# Minibinder mutations against an AbiEii/AbiGii family toxin

The target is a bacterial nucleotidyl transferase of the AbiEii/AbiGii toxin family.

Target sequence: MSDELDVLLSVTARLQASGIFYMVTGSMAANFYATPRMTRDIDLVVELSDADIDRVVGLFQDTYYIDPDMVQQAIRNRSMFNMIHNTLVVKVDCVVRKDTDYRREEFARRRTITLAGQSVAIVAPEDLILSKLDWARESRSQMQLDDVRNLLRSVQDLDTVYLSHWANRLELTALYRELHS

Starting binder sequence: MTYLEYMKEQHRKALEQYLRQYPGISEEEREEARRRYEALAERLAAEIRAAIAAGDPNANIIGYAPAY

Folding the sequences together gives this model.
């Protein structure tokens, strides 16, 4: 079992046990749905408020480097903070869930999967596509665009009505059509 | 301060914390820890350079949330 998978399972178990809602996204989520590629990143979306700052820090500070000021800033600005597993040296990026209509919908649609005997909450494949398109609109990252192509080819029964609706709402229709062809 | 500079400082602090928490580890284990943290910093630097080369001007800005 890779260090990255070990850290993913440990972090998500601690979040679940503490009652902190989260969603695995990014490259590890893409590997679940499509042809795996090597990934070094653990990306989580987390639902946190100011009341959670001390609890999150205390949850991880025993075996992770976690900066309380970084956590506070991420929560207040709805941005991100990082944690680093001290001994495995694996970085975990935690994005605080934004409070827009789409980001609430995405989070509400998260799925539960079983991974090495543990229940893990993961982004729905349509929302992973939409998130990567949104990212690629600004960055033009070929890795993100290739991930979208792989998801579109590999995932059966994608809800294309849902995809078209939110691609339109998020102003991603042209990019979506470019990759869907 | 750039995102890479910021994260290198966070990596340095993480390594210092680890070494302080485990003062009895061998010199071999200390050296392995230093290599792992250096490798993490080198990987981040390579990722940022690749993102900038791919046309993402924000890749080295603190607070930029690339997957969200």
């Amino acid at each position: 079992m890779s260090d990255e998978l070990d850290v993913l399972l440990s972090v998500t178990a601690r979040l679940q046990a503490s009652g902190i809602f989260y969603m695995v996204t990014g490259s590890m989520a893409a590997n679940f749905y499509a042809t795996p590629r090597m990934t070094r990143d653990i990306d989580l979306v987390v639902e946190l408020s100011d009341a959670d700052i001390d609890r999150v820090v205390g949850l991880f500070q025993d075996t992770y480097y976690i900066d309380p000021d970084m956590v506070q800033q991420a929560i207040r600005n709805r941005s991100m903070f990082n944690m680093i597993h001290n001994t495995l040296v694996v970085k975990v990026d935690c994005v605080v869930r934004k409070d827009t209509d789409y980001r609430r919908e995405e989070f509400a649609r998260r799925r539960t999967i079983t991974l090495a005997g543990q229940s893990v909450a993961i982004v729905a494949p349509e929302d992973l596509i939409l998130s990567k398109l949104d990212w690629a609109r600004e960055s033009r990252s070929q890795m993100q665009l290739d991930d979208v192509r792989n998801l579109l080819r590999s995932v059966q029964d994608l809800d294309t009505v849902y995809l078209s609706h939110w691609a339109n709402r998020l102003e991603l229709t042209a990019l979506y059509r470019e990759l869907h062809s | 301060m750039t995102y890479l500079e910021y994260m290198k400082e966070q990596h340095r602090k993480a390594l210092e914390q680890y070494l302080r928490q485990y003062p009895g580890i061998s010199e071999e284990e200390r050296e392995e820890a230093r290599r792992r943290y250096e490798a993490l910093a080198e990987r981040l630097a390579a990722e940022i350079r690749a993102a900038i080369a791919a046309g993402d001007p924000n890749a080295n800005i603190i607070g930029y949330a690339p997957a969200y």

All structures and effects here come from comparing computed models of the interface, not from measurement.

## The C-terminal loop and helix 1

The first trial, A67G in the binder's C-terminal loop, is predicted to boost binding. The alanine only grazes the target's S131 and W135, whereas the glycine makes a backbone hydrogen bond to target R103. Removing the methyl group probably costs little and lets the main chain turn toward the arginine. This variant becomes the baseline.

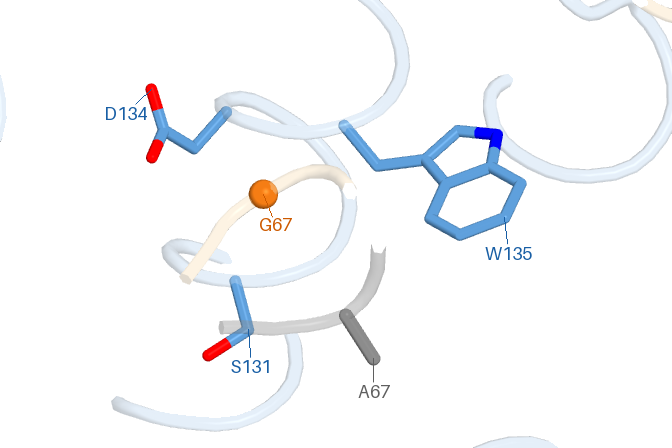
A67G near target S131, D134 and W135, with the old binder laid onto the new pose, the old side chain in gray, the new residue in orange and target residues in blue. Throughout, dashed lines are the polar contacts of just the one model drawn; the text goes by what most predictions agree on, which may be fewer bonds.

Q10F, in helix 1, gives a large predicted boost. The glutamine lies against target Y65 and hydrogen-bonds to it; phenylalanine gives up that bond but keeps the contact and extends to target N82 and I84. Covering this partly hydrophobic patch with a ring seems worth more than the polar bond. Elsewhere, binder R36 gains a hydrogen bond to the backbone of target L88, while binder Y37 and L44 settle against target N86 and K91, respectively. F10 joins the baseline.

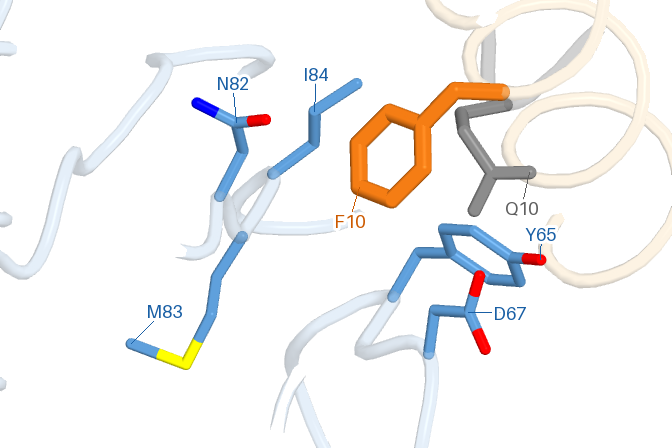
Q10F beside target Y65, D67, N82, M83 and I84.

One turn along the helix, K13I is predicted to diminish binding sharply. Both side chains rest against target Y65, so the contacts alone don't explain the drop. A short, branched isoleucine may be a poor substitute for lysine's flexible chain and charged tip. The baseline keeps K13.

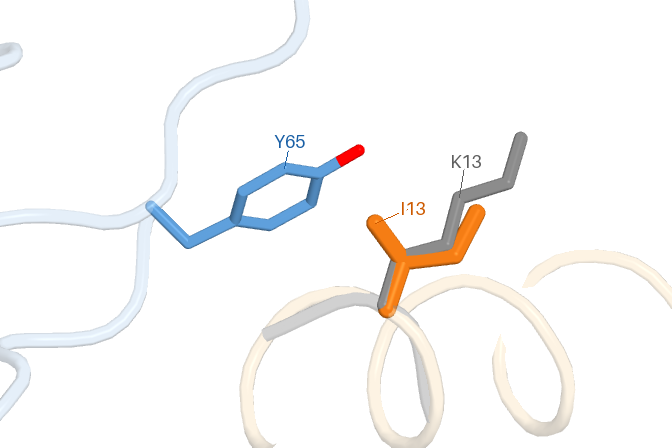
K13I next to target Y65.

## Helix 2 and the loop beside target M80

E47H, in helix 2, leaves predicted binding about the same. The glutamate sits near the like charge of target D41; histidine removes that pairing but finds no stable partner, while binder A65 picks up target M80. Any repulsion here appears to cost little, and E47 stays.

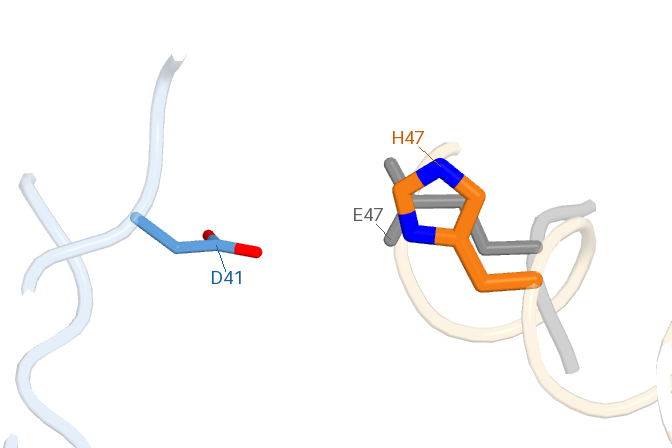
E47H near target D41.

In the C-terminal loop, A65V also makes no appreciable difference to predicted binding. Valine keeps alanine's contact with target V95 and adds M80, and binder P66 reaches target S139. However, the main-chain hydrogen bond between binder G63 and target M80 disappears. The gains and the loss may cancel, and the mutation is not carried forward.

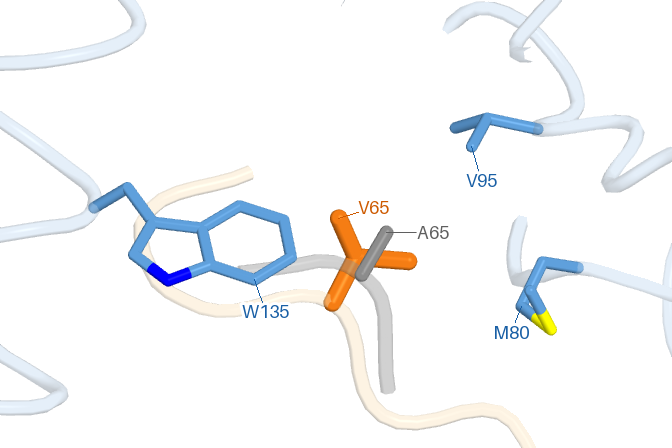
A65V with target M80, V95 and W135.

G63R, in the same loop, is predicted to diminish binding. Glycine's backbone bond to target M80 gives way to a glancing contact between the arginine and target S79. Binder N58 gains a hydrogen bond to target E138, and binder Y64 meets target W135, but these apparently don't compensate. A side chain may hinder the loop's close approach to the target strand. G63 is retained.

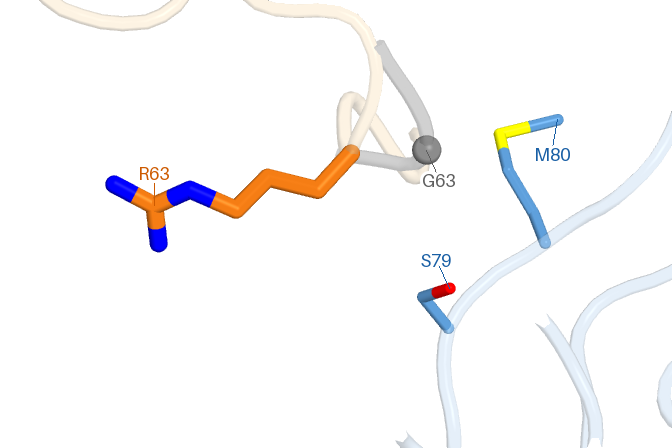
G63R alongside target S79 and M80.

## Around target T87

Y22F, in the loop between the binder's helices, has essentially no effect on predicted binding. Either ring leans on target T87, which suggests that the hydroxyl is dispensable. The baseline is unchanged.

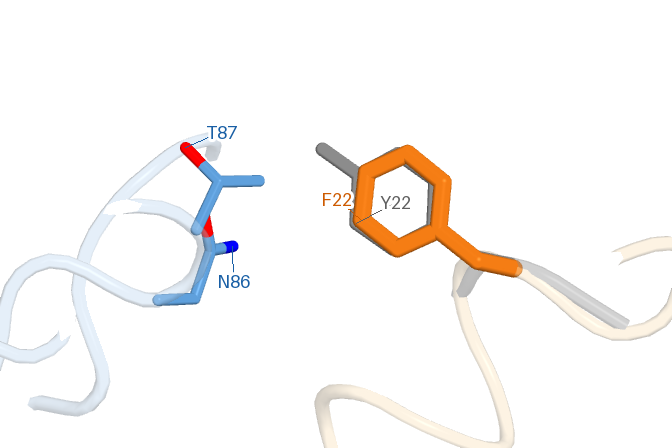
Y22F by target N86 and T87.

With Y22N, predicted binding again holds level. The small, polar asparagine loses the ring's contact with target T87 and makes no lasting replacement, so that contact probably contributes little. Y22 remains.

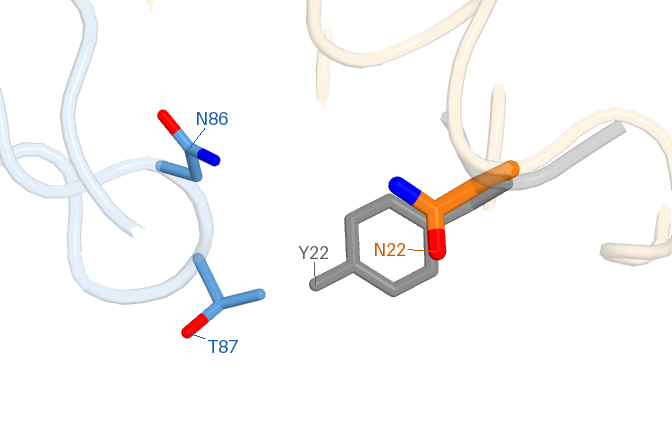
Y22N by target N86 and T87.

Y37T, in helix 2, is predicted to diminish binding greatly. Tyrosine lies across target I84, N86 and V89 and hydrogen-bonds to the N86 backbone, while threonine merely brushes V89. Threonine has a hydroxyl too, but presumably lacks the reach to make the bond or cover the hydrophobic surface. The tyrosine is kept.

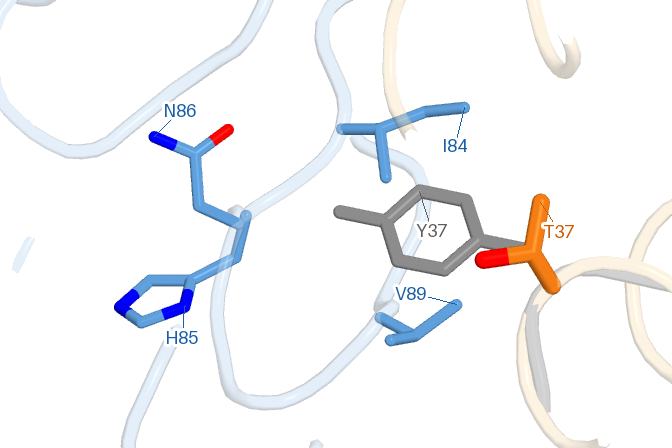
Y37T facing target I84, H85, N86 and V89.

## Target Y65 and the strand from M80 to I84

Back in helix 1, K13R is predicted to leave binding much as it is. Arginine lies along target Y65 as lysine does. Set beside the isoleucine result, this suggests that a long, flexible, positively charged side chain suits the position. The baseline continues with lysine.

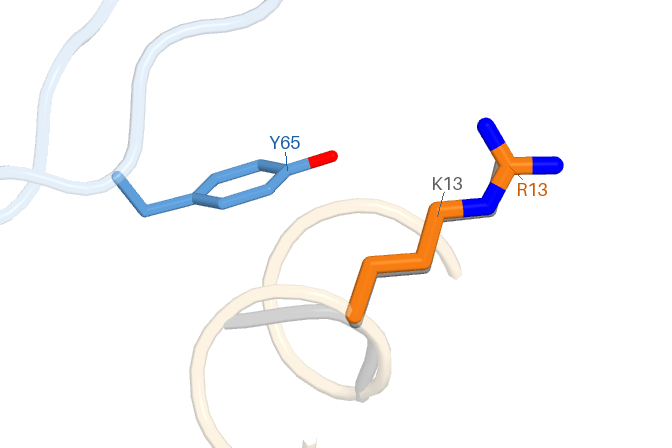
K13R next to target Y65.

Predicted binding diminishes with G63I in the C-terminal loop. The backbone bond to target M80 is lost, isoleucine only skims target Q73, N77 and S79, and binder A65 comes away from target V95. Since a charged and a hydrophobic replacement both do worse, glycine's small size or backbone freedom is probably what matters, and it stays.

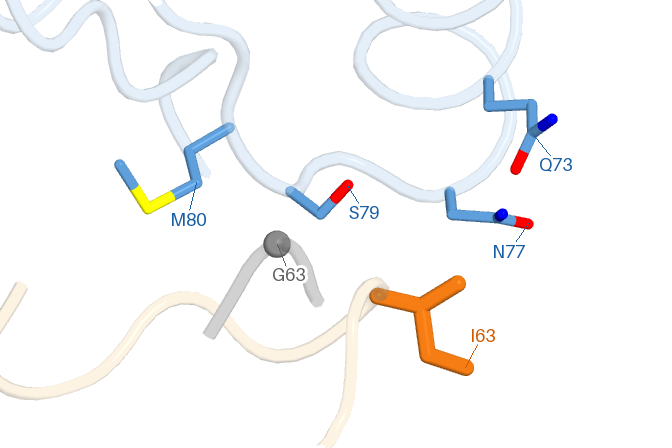
G63I among target Q73, N77, S79 and M80.

K13F is predicted to diminish binding by a wide margin. Phenylalanine still touches target Y65, but binder M7 loses target N82 and binder I62 loses target M70. The rigid ring may shift how the binder sits, or the missing charge, a feature shared with isoleucine, may be responsible. The mutation is dropped.

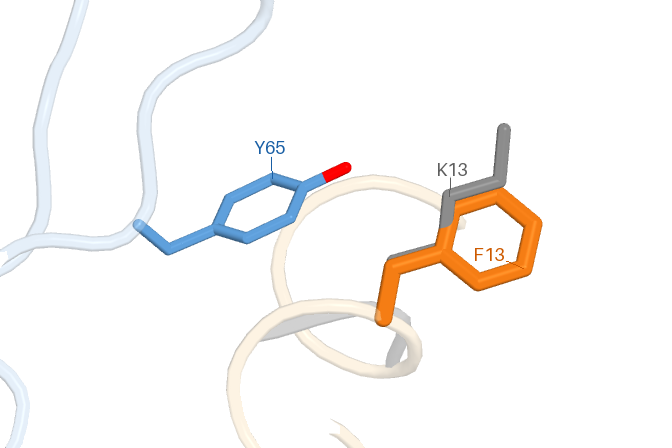
K13F next to target Y65.

In the F10H trial, predicted binding diminishes. Histidine keeps phenylalanine's contacts with target Y65 and I84 and forms a hydrogen bond to N82, while binder A14 also reaches I84. As with glutamine here, a polar bond seems to be worth less than a larger, nonpolar ring. F10 stays in the baseline.

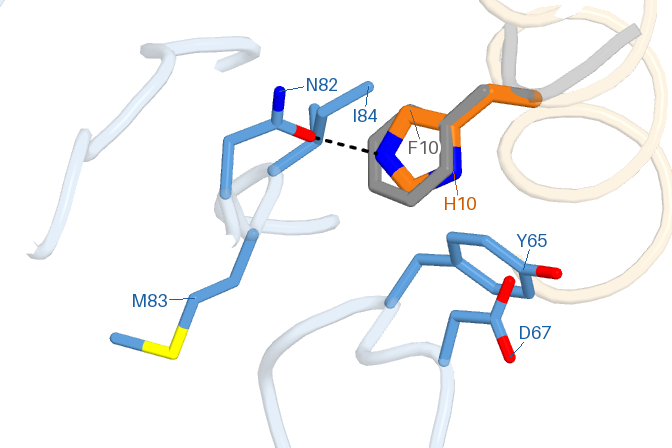
F10H beside target Y65, D67, N82, M83 and I84.

A14L, also in helix 1, is predicted to diminish binding severely. Alanine sits against target Y65, but with leucine the binder cannot be placed reliably, so there are no new contacts to interpret. A plausible reading is that the helix lies too close to the target to admit a bulky side chain. A14 is retained.

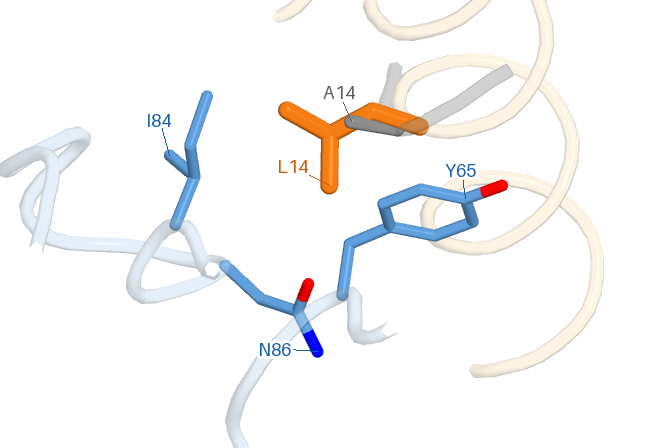
A14L with target Y65, I84 and N86.

Nearer the start of that helix, M7D diminishes predicted binding. Methionine rests on target N82, whereas the short, charged aspartate holds no consistent contact. Binder Y37 also loses its packing against target N86, and binder L44 leaves target K91, although binder L40 and A65 gain K91 and M80, respectively. Methionine's nonpolar length probably helps seat the helix, and the baseline keeps it.

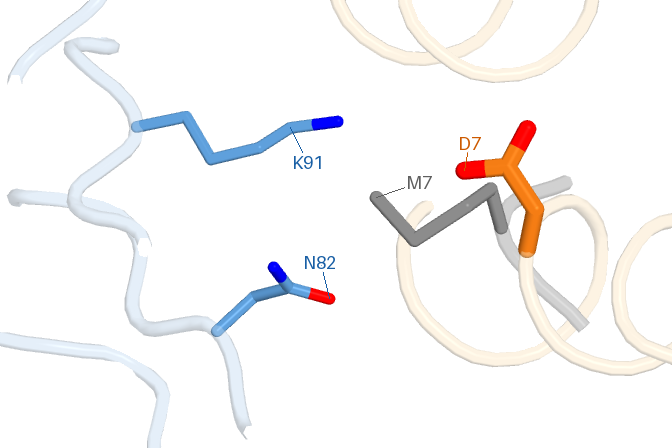
M7D with target N82 and K91.

## Helix 2 along target V89 and K91

R36K is about neutral for predicted binding. Arginine forms a salt bridge with target D3, hydrogen-bonds to the L88 backbone and lies against V89; lysine keeps only the V89 contact. Those polar links seem to add little, perhaps because water competes for them. R36 stays.

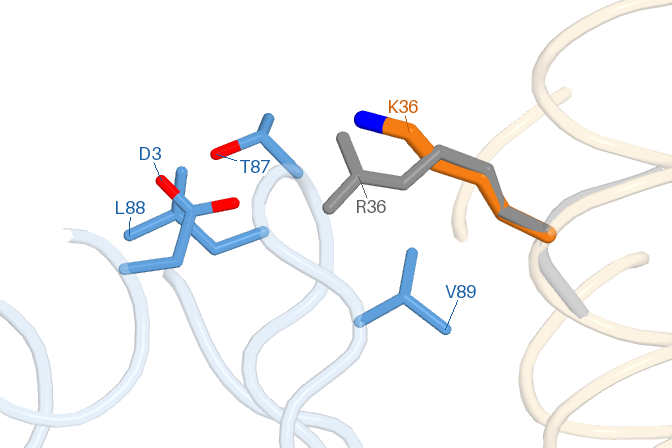
R36K near target D3, T87, L88 and V89.

Two turns further on, L44T is predicted to boost binding. Both leucine and threonine touch target K91, and the new contacts arise elsewhere: binder A14 with target I84, binder L40 with target K91, and binder A65 with target M80. The smaller, more polar residue may suit its charged neighbor and let the binder settle closer. T44 is carried forward.

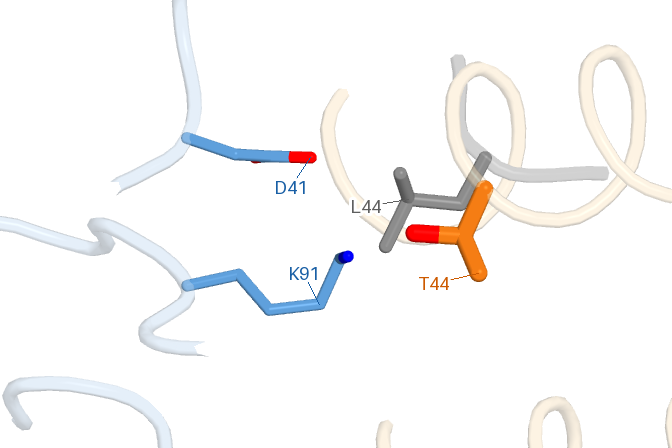
L44T near target D41 and K91.

## The interface as a whole

The best design combines A67G, Q10F and L44T. Its interface is modelled with confidence, and it is predicted to bind far better than the starting binder.

Final binder sequence: MTYLEYMKEFHRKALEQYLRQYPGISEEEREEARRRYEALAERTAAEIRAAIAAGDPNANIIGYAPGY

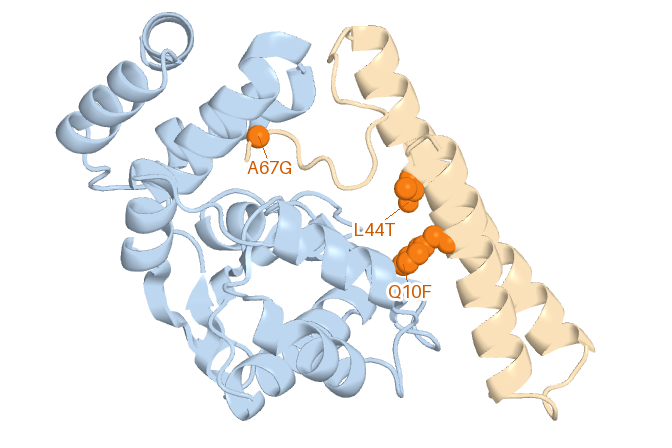
The final complex, with the target in pale blue, the binder in pale orange and side chains that differ from the start as orange spheres.

The predictions favor a binder that covers the target's Y65, I84 and V89 with well-placed aromatic rings: phenylalanine at binder position 10, and tyrosine at 37, where it also reaches the backbone of target N86. Around these, they favor methionine at 7, a small alanine at 14, and lysine or arginine at 13. Threonine is preferred to leucine at 44, beside target K91. In the C-terminal loop, glycines at 63 and 67 appear to let the main chain hydrogen-bond to target M80 and R103.

Binder positions 22, 36, 47 and 65 tolerate the substitutions tried, with no predicted gain. The changes the models disfavor are bulk at 14 or 63, hydrophobic replacements at 13, polar residues at 10, aspartate at 7 and a short side chain at 37.